The target is a surface antigen, and the sequence used here may represent just one domain of it. The site is a patch where a short helix meets neighbouring loops and strands. The binder is a helical miniprotein of 79 residues.

Target sequence: MTLRVFAAAGLALALAGCTTIAPQQQNAVEARWAGQPAGVFFAQFGPPTADVQSGGNTLYSWKGGYRNRKVPATYAKKPDGSRGKQTSPARTDYLSCSVQLTVSSDYVIRSVRLVGDRRQPGGPSWCEEVLAGAKAS

Starting binder: MSKEIKEIIKKGIKKLASEVDDLIQNYKKGKKYSPSEIKRYYRWGKLFIKGLPDFSNSQVKKFIKLLKELKKIIKEVKQ

Predicted starting complex, target first:
């Protein structure tokens, strides 16, 4: 009879209060993956490249998202709409994403540190794009 | 767990299980492996299995058996 169901209403309010903890997440990849089971991450994106124990946690290094992206040259536009002087050369971007995950002994992602990423003007970073996968729930 | 995530997990486990099985068979044929390489596969196998919600199917059960065999090899190599 002493079902502590109504104490659960307080827990719901505590969950709303947990939004004050969210500001400690320092990047969008961490915002997406913190609290998720680590196995879901690695099953989607591949195994870690290294791991080391750190107290009660394991630090997993992950690197991936390799892509060679050709960026065409850009040109000025003349008033008649024809192509003018080249304003930037063609190039190839060599993209990759490198992160470090802190994972608890019960295999929950605690944090994600961006080690190597590429900013993409007007959009998500390369890591944000590469690691935008399905979550457990 | 969504159907999409379950299929991704099955593919990931199947691929890693194939790599572990190949390692075990080559070890039994006499190929030499560093202890750190074998231990790494074991740790990553545990990461996949233990880091998932409860998910029972034949692929998971088969992979668990492979990890038990790998653990035995780790004991042999630590000598």
């Amino acid at each position: 009879m002493t079902l502590r169901v109504f104490a659960a209403a307080g827990l719901a309010l505590a969950l709303a209060g947990c939004t004050t903890i969210a500001p400690q997440q320092q990047n969008a990849v961490e915002a997406r993956w913190a609290g998720q089971p680590a196995g879901v991450f690695f099953a989607q994106f591949g195994p870690p490249t290294a791991d080391v124990q750190s107290g009660g946690n394991t630090l997993y290094s992950w690197k991936g998202g390799y892509r060679n992206r050709k960026v065409p040259a850009t040109y000025a536009k003349k008033p008649d709409g024809s192509r003018g002087k080249q304003t930037s050369p063609a190039r190839t971007d060599y993209l990759s994403c490198s992160v470090q995950l802190t994972v608890s002994s019960d295999y929950v992602i605690r944090s994600v540190r961006l080690v190597g990423d590429r900013r993409q003007p007007g959009g998500p970073s390369w890591c944000e794009e590469v690691l935008a996968g399905a979550k457990a729930s | 767990m969504s159907k999409e995530i379950k299929e991704i997990i099955k593919k990931g486990i199947k691929k890693l299980a194939s790599e572990v099985d190949d390692l075990i068979q080559n070890y039994k044929k006499g190929k030499k492996y560093s202890p750190s390489e074998i231990k790494r596969y074991y740790r990553w196998g545990k990461l996949f299995i233990k880091g998932l919600p409860d998910f029972s199917n034949s692929q998971v059960k088969k992979f668990i058996k492979l990890l038990k065999e790998l653990k035995k090899i780790i004991k042999e190599v630590k000598q």

At the start, the binder's first helix lays Ile5, Ile8 and Ile9 against the target's helix, around Val40, Ala43 and Gln44. Its second helix runs across target Gly39, Phe42, Pro47, Pro48, Tyr60 and Tyr107, and reaches the acidic Asp51. Every structure and binding effect described here comes from computation, with nothing measured. Each trial modifies the best design so far, called the reference, and is compared with it.

## Trial 1: F48S

F48S, in the binder's second helix, is predicted to impair binding. Phe48 lies against target Phe42, Ala43 and Pro47, whereas the small, polar serine reaches only Ala43. The binder also shifts, and although new hydrogen bonds form elsewhere, its Leu47 loses target Phe42. The likely lesson is that this nonpolar patch needs a large side chain to cover it. The starting design remains the reference.

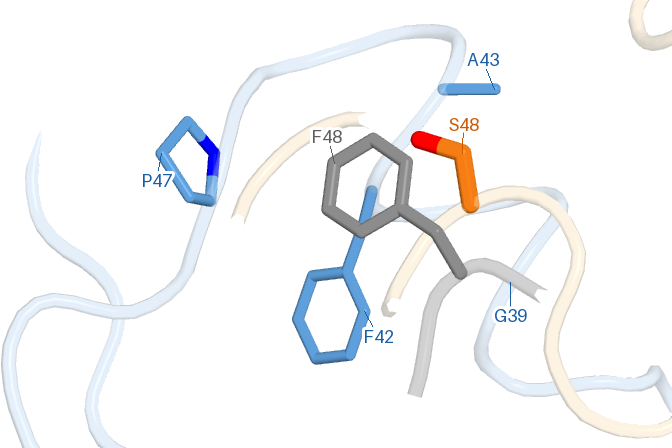
F48S beside target Gly39, Phe42, Ala43 and Pro47, with the old side chain in gray, the new one in orange and target residues in blue. Dashes in these pictures mark polar contacts in a single prediction; some don't hold up in repeat predictions, and the text doesn't count them.

## Trial 2: L47F

With L47F, predicted binding is sharply reduced. Binder Leu47 sits among target Phe42, Pro48, Tyr60 and Tyr107. Phenylalanine keeps the aromatic neighbours but exchanges Pro48 for Ala38. The larger, stiffer ring may sit awkwardly in this design, though so modest a change in contacts does not explain so large a drop. The substitution is dropped.

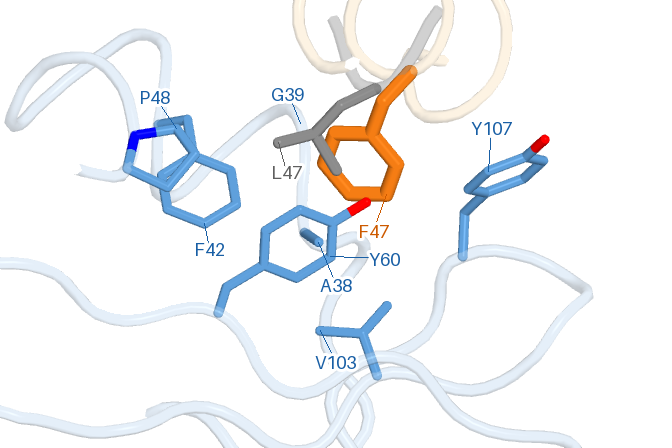
L47F among target Ala38, Gly39, Phe42, Pro48, Tyr60, Val103 and Tyr107.

## Trial 3: W44F

W44F is predicted to be tolerated. The binder's tryptophan covers target Pro47, Pro48 and Thr49, while phenylalanine touches Pro48 and Asp51. Aromatic faces pack well against proline rings, and the smaller ring apparently does enough of that job. With no gain, the reference keeps Trp44.

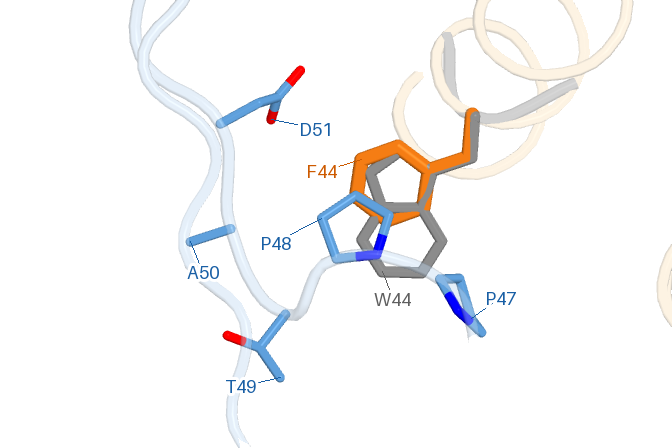
W44F beside target Pro47, Pro48, Thr49, Ala50 and Asp51.

## Trial 4: G12S/F48Y

Predicted binding is improved by G12S/F48Y. In the first helix, Gly12 only grazes target Ala43, but serine rests against it and hydrogen-bonds to its backbone. Binder Tyr48 keeps a ring on target Phe42 and Ala43, gives up Pro47, and adds a hydrogen bond to the Phe42 backbone.

Both substitutions supply a hydroxyl, a useful partner for backbone groups in an otherwise nonpolar patch. Because they arrive together, neither can be credited alone. Both enter the reference.

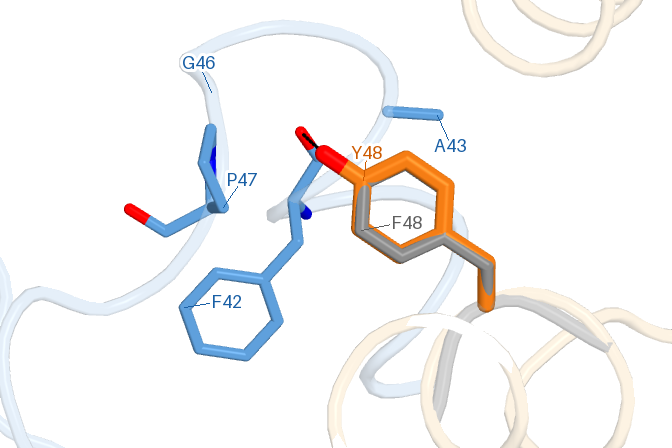
F48Y beside target Phe42, Ala43, Gly46 and Pro47.

## Trial 5: R43K

R43K is predicted to be severely damaging. Binder Arg43 forms a salt bridge with target Asp51, and lysine preserves that bridge while also packing against the aspartate. Elsewhere, binder Ile5 loses target Gln44, and binder Tyr48 gains a hydrogen bond to the Ala43 backbone. These changes offer no clear reason for the result, but they show that conserving a charge need not conserve predicted binding. Arg43 stays.

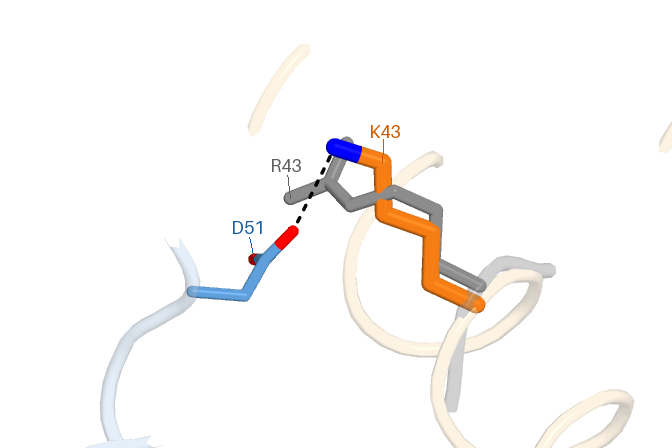
R43K beside target Asp51.

## Trial 6: G51A/F55Y

The pair G51A/F55Y is predicted to be advantageous. Binder Gly51 makes a backbone-to-backbone hydrogen bond with target Gly39, and alanine replaces this with packing on the same residue. A target glycine leaves room for a methyl group, and alanine also favours a helix more than glycine does. Position 55, in a binder loop, has no lasting target contact with either ring.

The interface rearranges as well. Binder Ile8 gains target Ala43, binder Lys46 reaches Tyr107, and binder Leu47 trades Pro48 for Ala38. The hydrogen bonds introduced in trial 4 disappear, so the improvement does not rest on them. Ala51 is the more direct explanation, but an indirect effect of Tyr55 cannot be excluded. Both are carried forward.

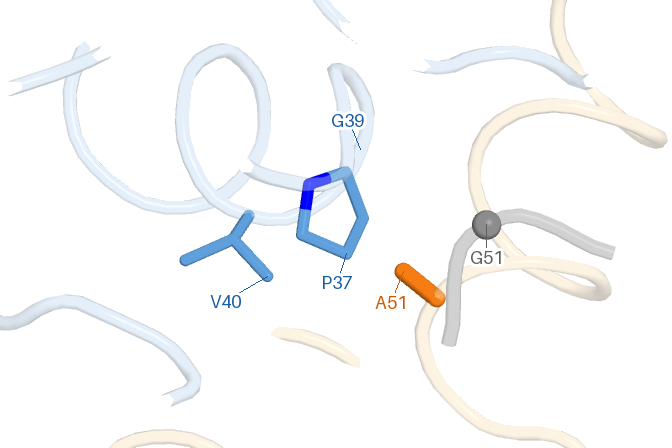
G51A beside target Pro37, Gly39 and Val40, with the old binder laid onto the new pose.

## Trial 7: L47F

On the current reference, L47F is predicted to improve binding. Leucine here touches target Ala38, Phe42, Tyr60 and Tyr107. Phenylalanine retains the aromatic partners, leaves Ala38, and extends to Gly39 and Pro48.

This is the substitution that fared so badly in trial 2, where the ring moved away from Pro48. The substitutions accepted since then presumably seat the helix so that the ring fills the pocket better, although which of them matters is unknown. A result obtained on one background may not hold on another. Phe47 joins the reference.

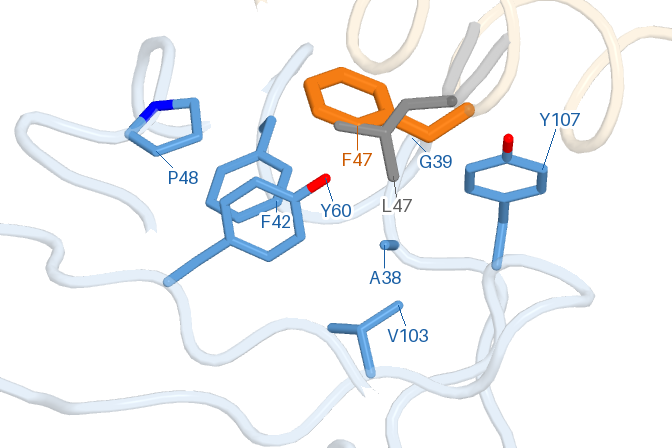
L47F surrounded by target Ala38, Gly39, Phe42, Pro48, Tyr60, Val103 and Tyr107.

## Trial 8: F47I

F47I reduces predicted binding. Isoleucine loses target Gly39 and Pro48 and falls back on the same partners that leucine had in the previous reference. Next door, binder Tyr48 loses target Phe42, which binder Trp44 now touches. On this background, being hydrophobic seems insufficient without the reach of the ring, and Phe47 is retained.

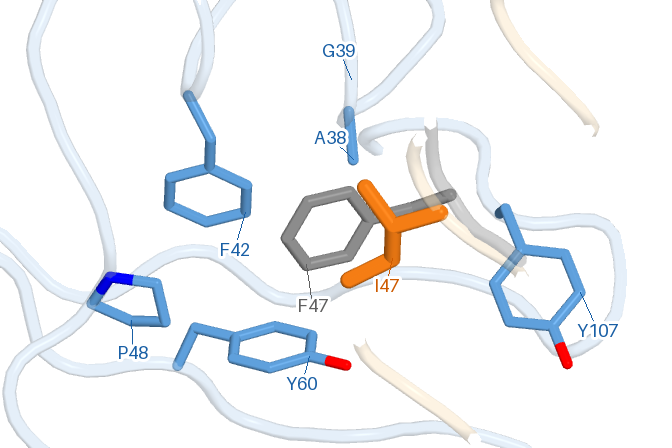
F47I among target Ala38, Gly39, Phe42, Pro48, Tyr60 and Tyr107.

## Trial 9: S12H/K46V

S12H/K46V is predicted to impair binding substantially. Binder Ser12 by now only brushes target Ala43, whereas histidine packs on it and hydrogen-bonds to its backbone. Valine, like Lys46 before it, touches target Tyr107.

The losses lie elsewhere: binder Phe47 leaves Pro48, binder Tyr48 leaves Gly39, and binder Arg40 loses a salt bridge with Asp51. The bulky histidine could be displacing the binder, or valine, which branches close to the backbone and suits helices poorly, could be disturbing the second helix. Neither substitution is kept.

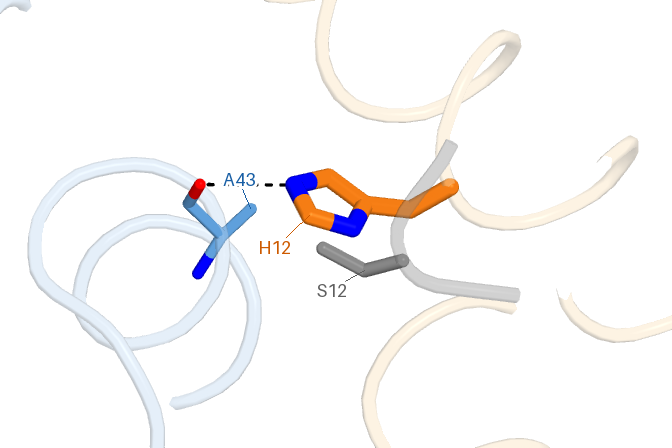
S12H beside target Ala43.

## Trial 10: K46M

K46M leaves predicted binding essentially unchanged. Methionine lies against target Tyr107 as lysine does, suggesting that this contact uses the length of the side chain and does not need its charge. The salt bridge from binder Arg40 to target Asp51 is lost at no evident cost, so its loss alone is unlikely to explain trial 9. The reference keeps Lys46.

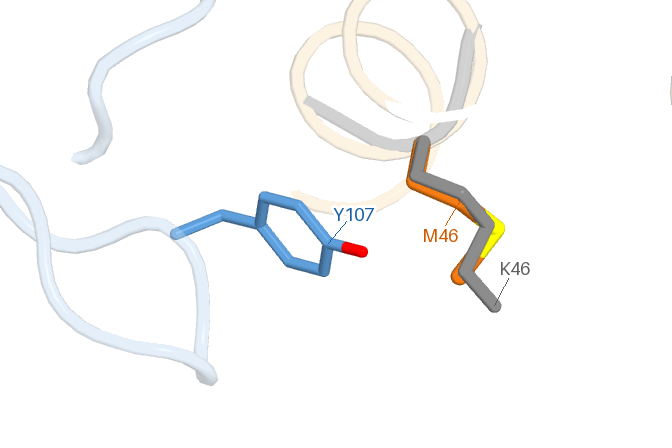
K46M beside target Tyr107.

## Trial 11: I8K

The first-helix substitution I8K is predicted to be tolerated. Isoleucine touches target Ala43, and lysine touches both Ala43 and Gln44. Its hydrocarbon stem can probably stand in for isoleucine while the charged tip stays near solvent. The added contact brings no clear benefit, and Ile8 remains.

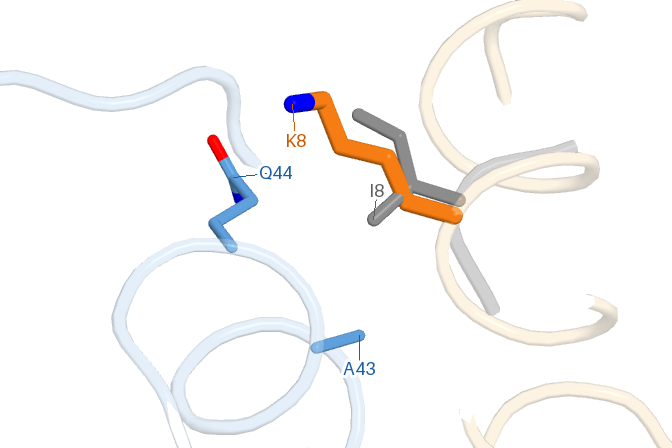
I8K beside target Ala43 and Gln44.

## Trial 12: S58K

Predicted binding is about the same with S58K. This position is in the binder's third helix, where neither serine nor lysine makes a persistent contact with the target. A neutral result is reasonable for an exchange of polar residues away from the interface. The reference stands.

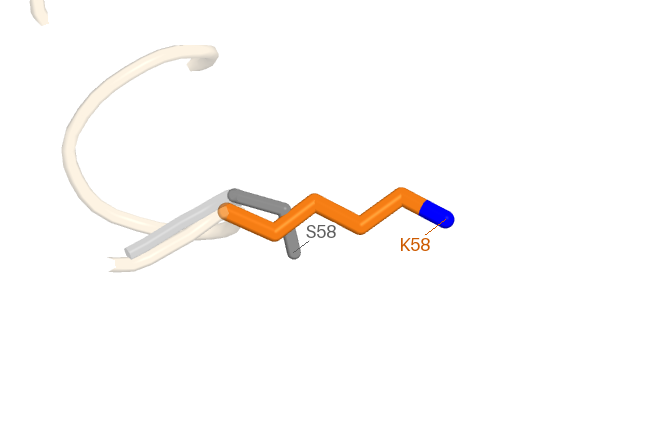
S58K, with no target residue close enough to be drawn.

## Trial 13: I5A/K46I

With I5A/K46I, predicted binding is reduced. Binder Ile5 packs against target Gln44 and Ala134, but alanine only skims Val40 and the target's C-terminal tail. Isoleucine at position 46 still touches target Tyr107. Binder Ser2 gains hydrogen bonds to the tail's backbone, while binder Trp44 loses Pro48, Phe47 loses Gly39 and Arg40 loses Asp51.

Reduced packing at position 5 is a plausible cause. So is isoleucine at 46, which branches near the backbone like the valine of trial 9. The trial cannot separate them, and both are discarded.

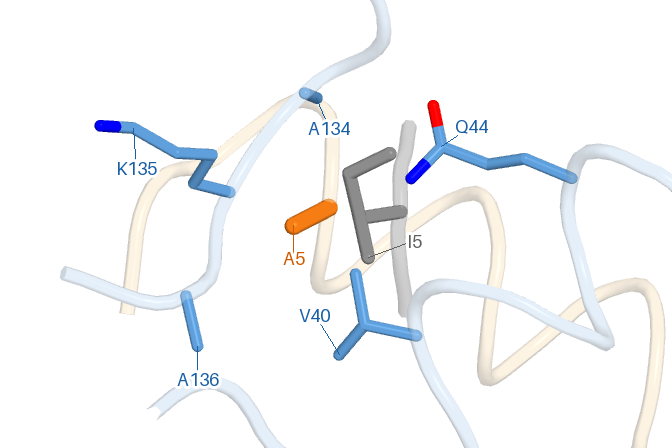
I5A beside target Val40, Gln44, Ala134, Lys135 and Ala136.

## Trial 14: I9L/K46M

I9L/K46M has no appreciable effect on predicted binding. Leucine keeps the contact that binder Ile9 makes with target Ala43 and adds Val40. Met46 behaves as it did alone, resting on target Tyr107 while the binder's Arg40 salt bridge lapses. Since K46M was neutral by itself, position 9 appears to accept either aliphatic shape. The pair is not adopted.

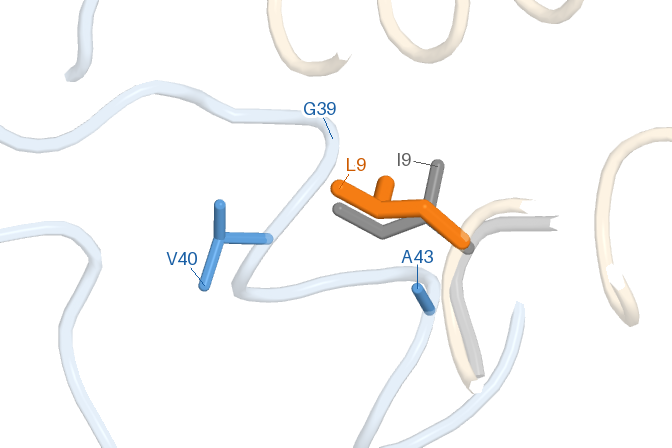
I9L beside target Gly39, Val40 and Ala43.

## Trial 15: R43E/K46L

R43E/K46L is predicted to be tolerated. In the reference, binder Arg43 forms a salt bridge with target Asp51 and both packs against and hydrogen-bonds to Gln53. Glutamate gives up all of this and only grazes target Tyr60 and Tyr107. Leu46 maintains the contact with Tyr107.

Reversing a charge near an aspartate might seem costly, especially after R43K. Leucine may compensate, or binder Arg40 may be enough to satisfy Asp51. Either way, a positive charge at 43 is not indispensable here, and the lysine result remains unexplained. The reference is unchanged.

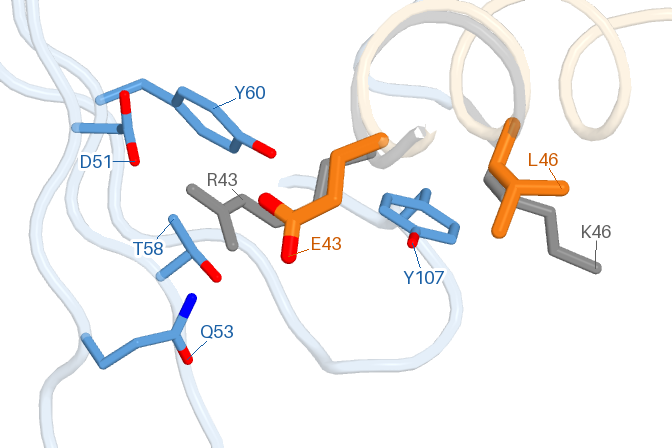
R43E/K46L near target Asp51, Gln53, Thr58, Tyr60 and Tyr107.

## Trial 16: R40H/W44L

R40H/W44L is predicted to be damaging. Histidine loses the binder's Arg40 salt bridge with target Asp51 and makes only glancing contact with Pro47 and Pro48. Leucine holds Pro47 but, unlike Trp44, misses Pro48. Binder Phe47 also loses Gly39 and Pro48, and binder Tyr48 loses Gly39.

Since the salt bridge was dispensable in other trials, poorer coverage of the prolines and Gly39 is the likelier cause, though neither substitution is tested alone. Neither is carried forward.

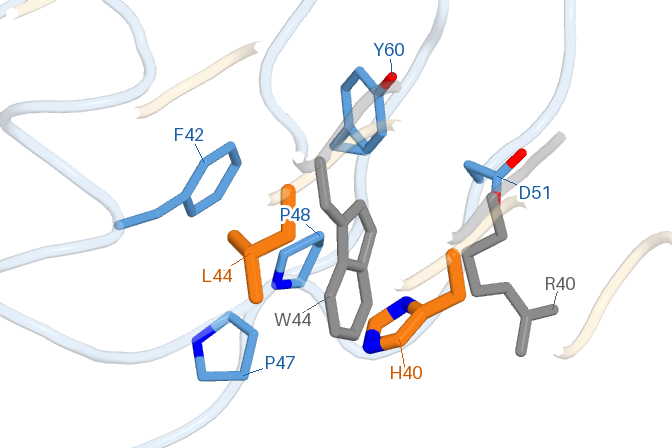
R40H/W44L near target Phe42, Pro47, Pro48, Asp51 and Tyr60.

## What the target wants

The best design is the one from trial 7, carrying G12S/L47F/F48Y/G51A/F55Y. Its predicted binding is greatly improved over the start, and its interface is modelled with confidence.

Final binder: MSKEIKEIIKKSIKKLASEVDDLIQNYKKGKKYSPSEIKRYYRWGKFYIKALPDYSNSQVKKFIKLLKELKKIIKEVKQ

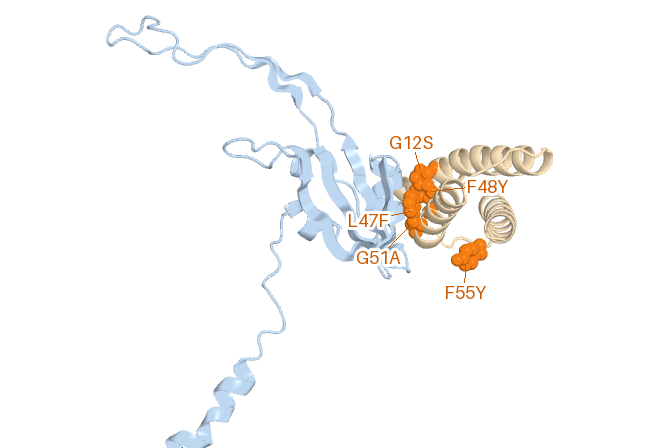
The whole final complex, with the target in pale blue, the binder in pale orange and side chains that differ from the start as orange spheres.

The predictions favour a closely fitted, largely aromatic face on the binder's second helix. Position 47 does best with phenylalanine spanning target Gly39, Phe42, Pro48, Tyr60 and Tyr107, provided the surrounding design accommodates it. Position 48 wants a large ring over target Phe42 and Ala43, and position 44 suits tryptophan or phenylalanine by the target's prolines. Alanine at 51 fits against target Gly39. Tyr48 and Ala51 each arrived with a partner, Ser12 and Tyr55 respectively, so their individual contributions are uncertain.

The edges are more permissive. Binder positions 5, 8 and 9 provide hydrocarbon packing along the target's helix, with lysine acceptable at 8 and leucine at 9. Lysine, methionine or leucine at 46 can lie against target Tyr107. Binder Arg40 and Arg43 complement target Asp51, although each salt bridge is lost in some variant without a net predicted penalty.

The predictions argue against serine at 48, isoleucine at 47 and lysine at 43. Histidine at 12 or 40, alanine at 5, leucine at 44, and valine or isoleucine at 46 also deserve caution, though each fared poorly only as part of a pair. Overall, the predictions favour preserving the fit of the central rings over adding hydrogen bonds around them.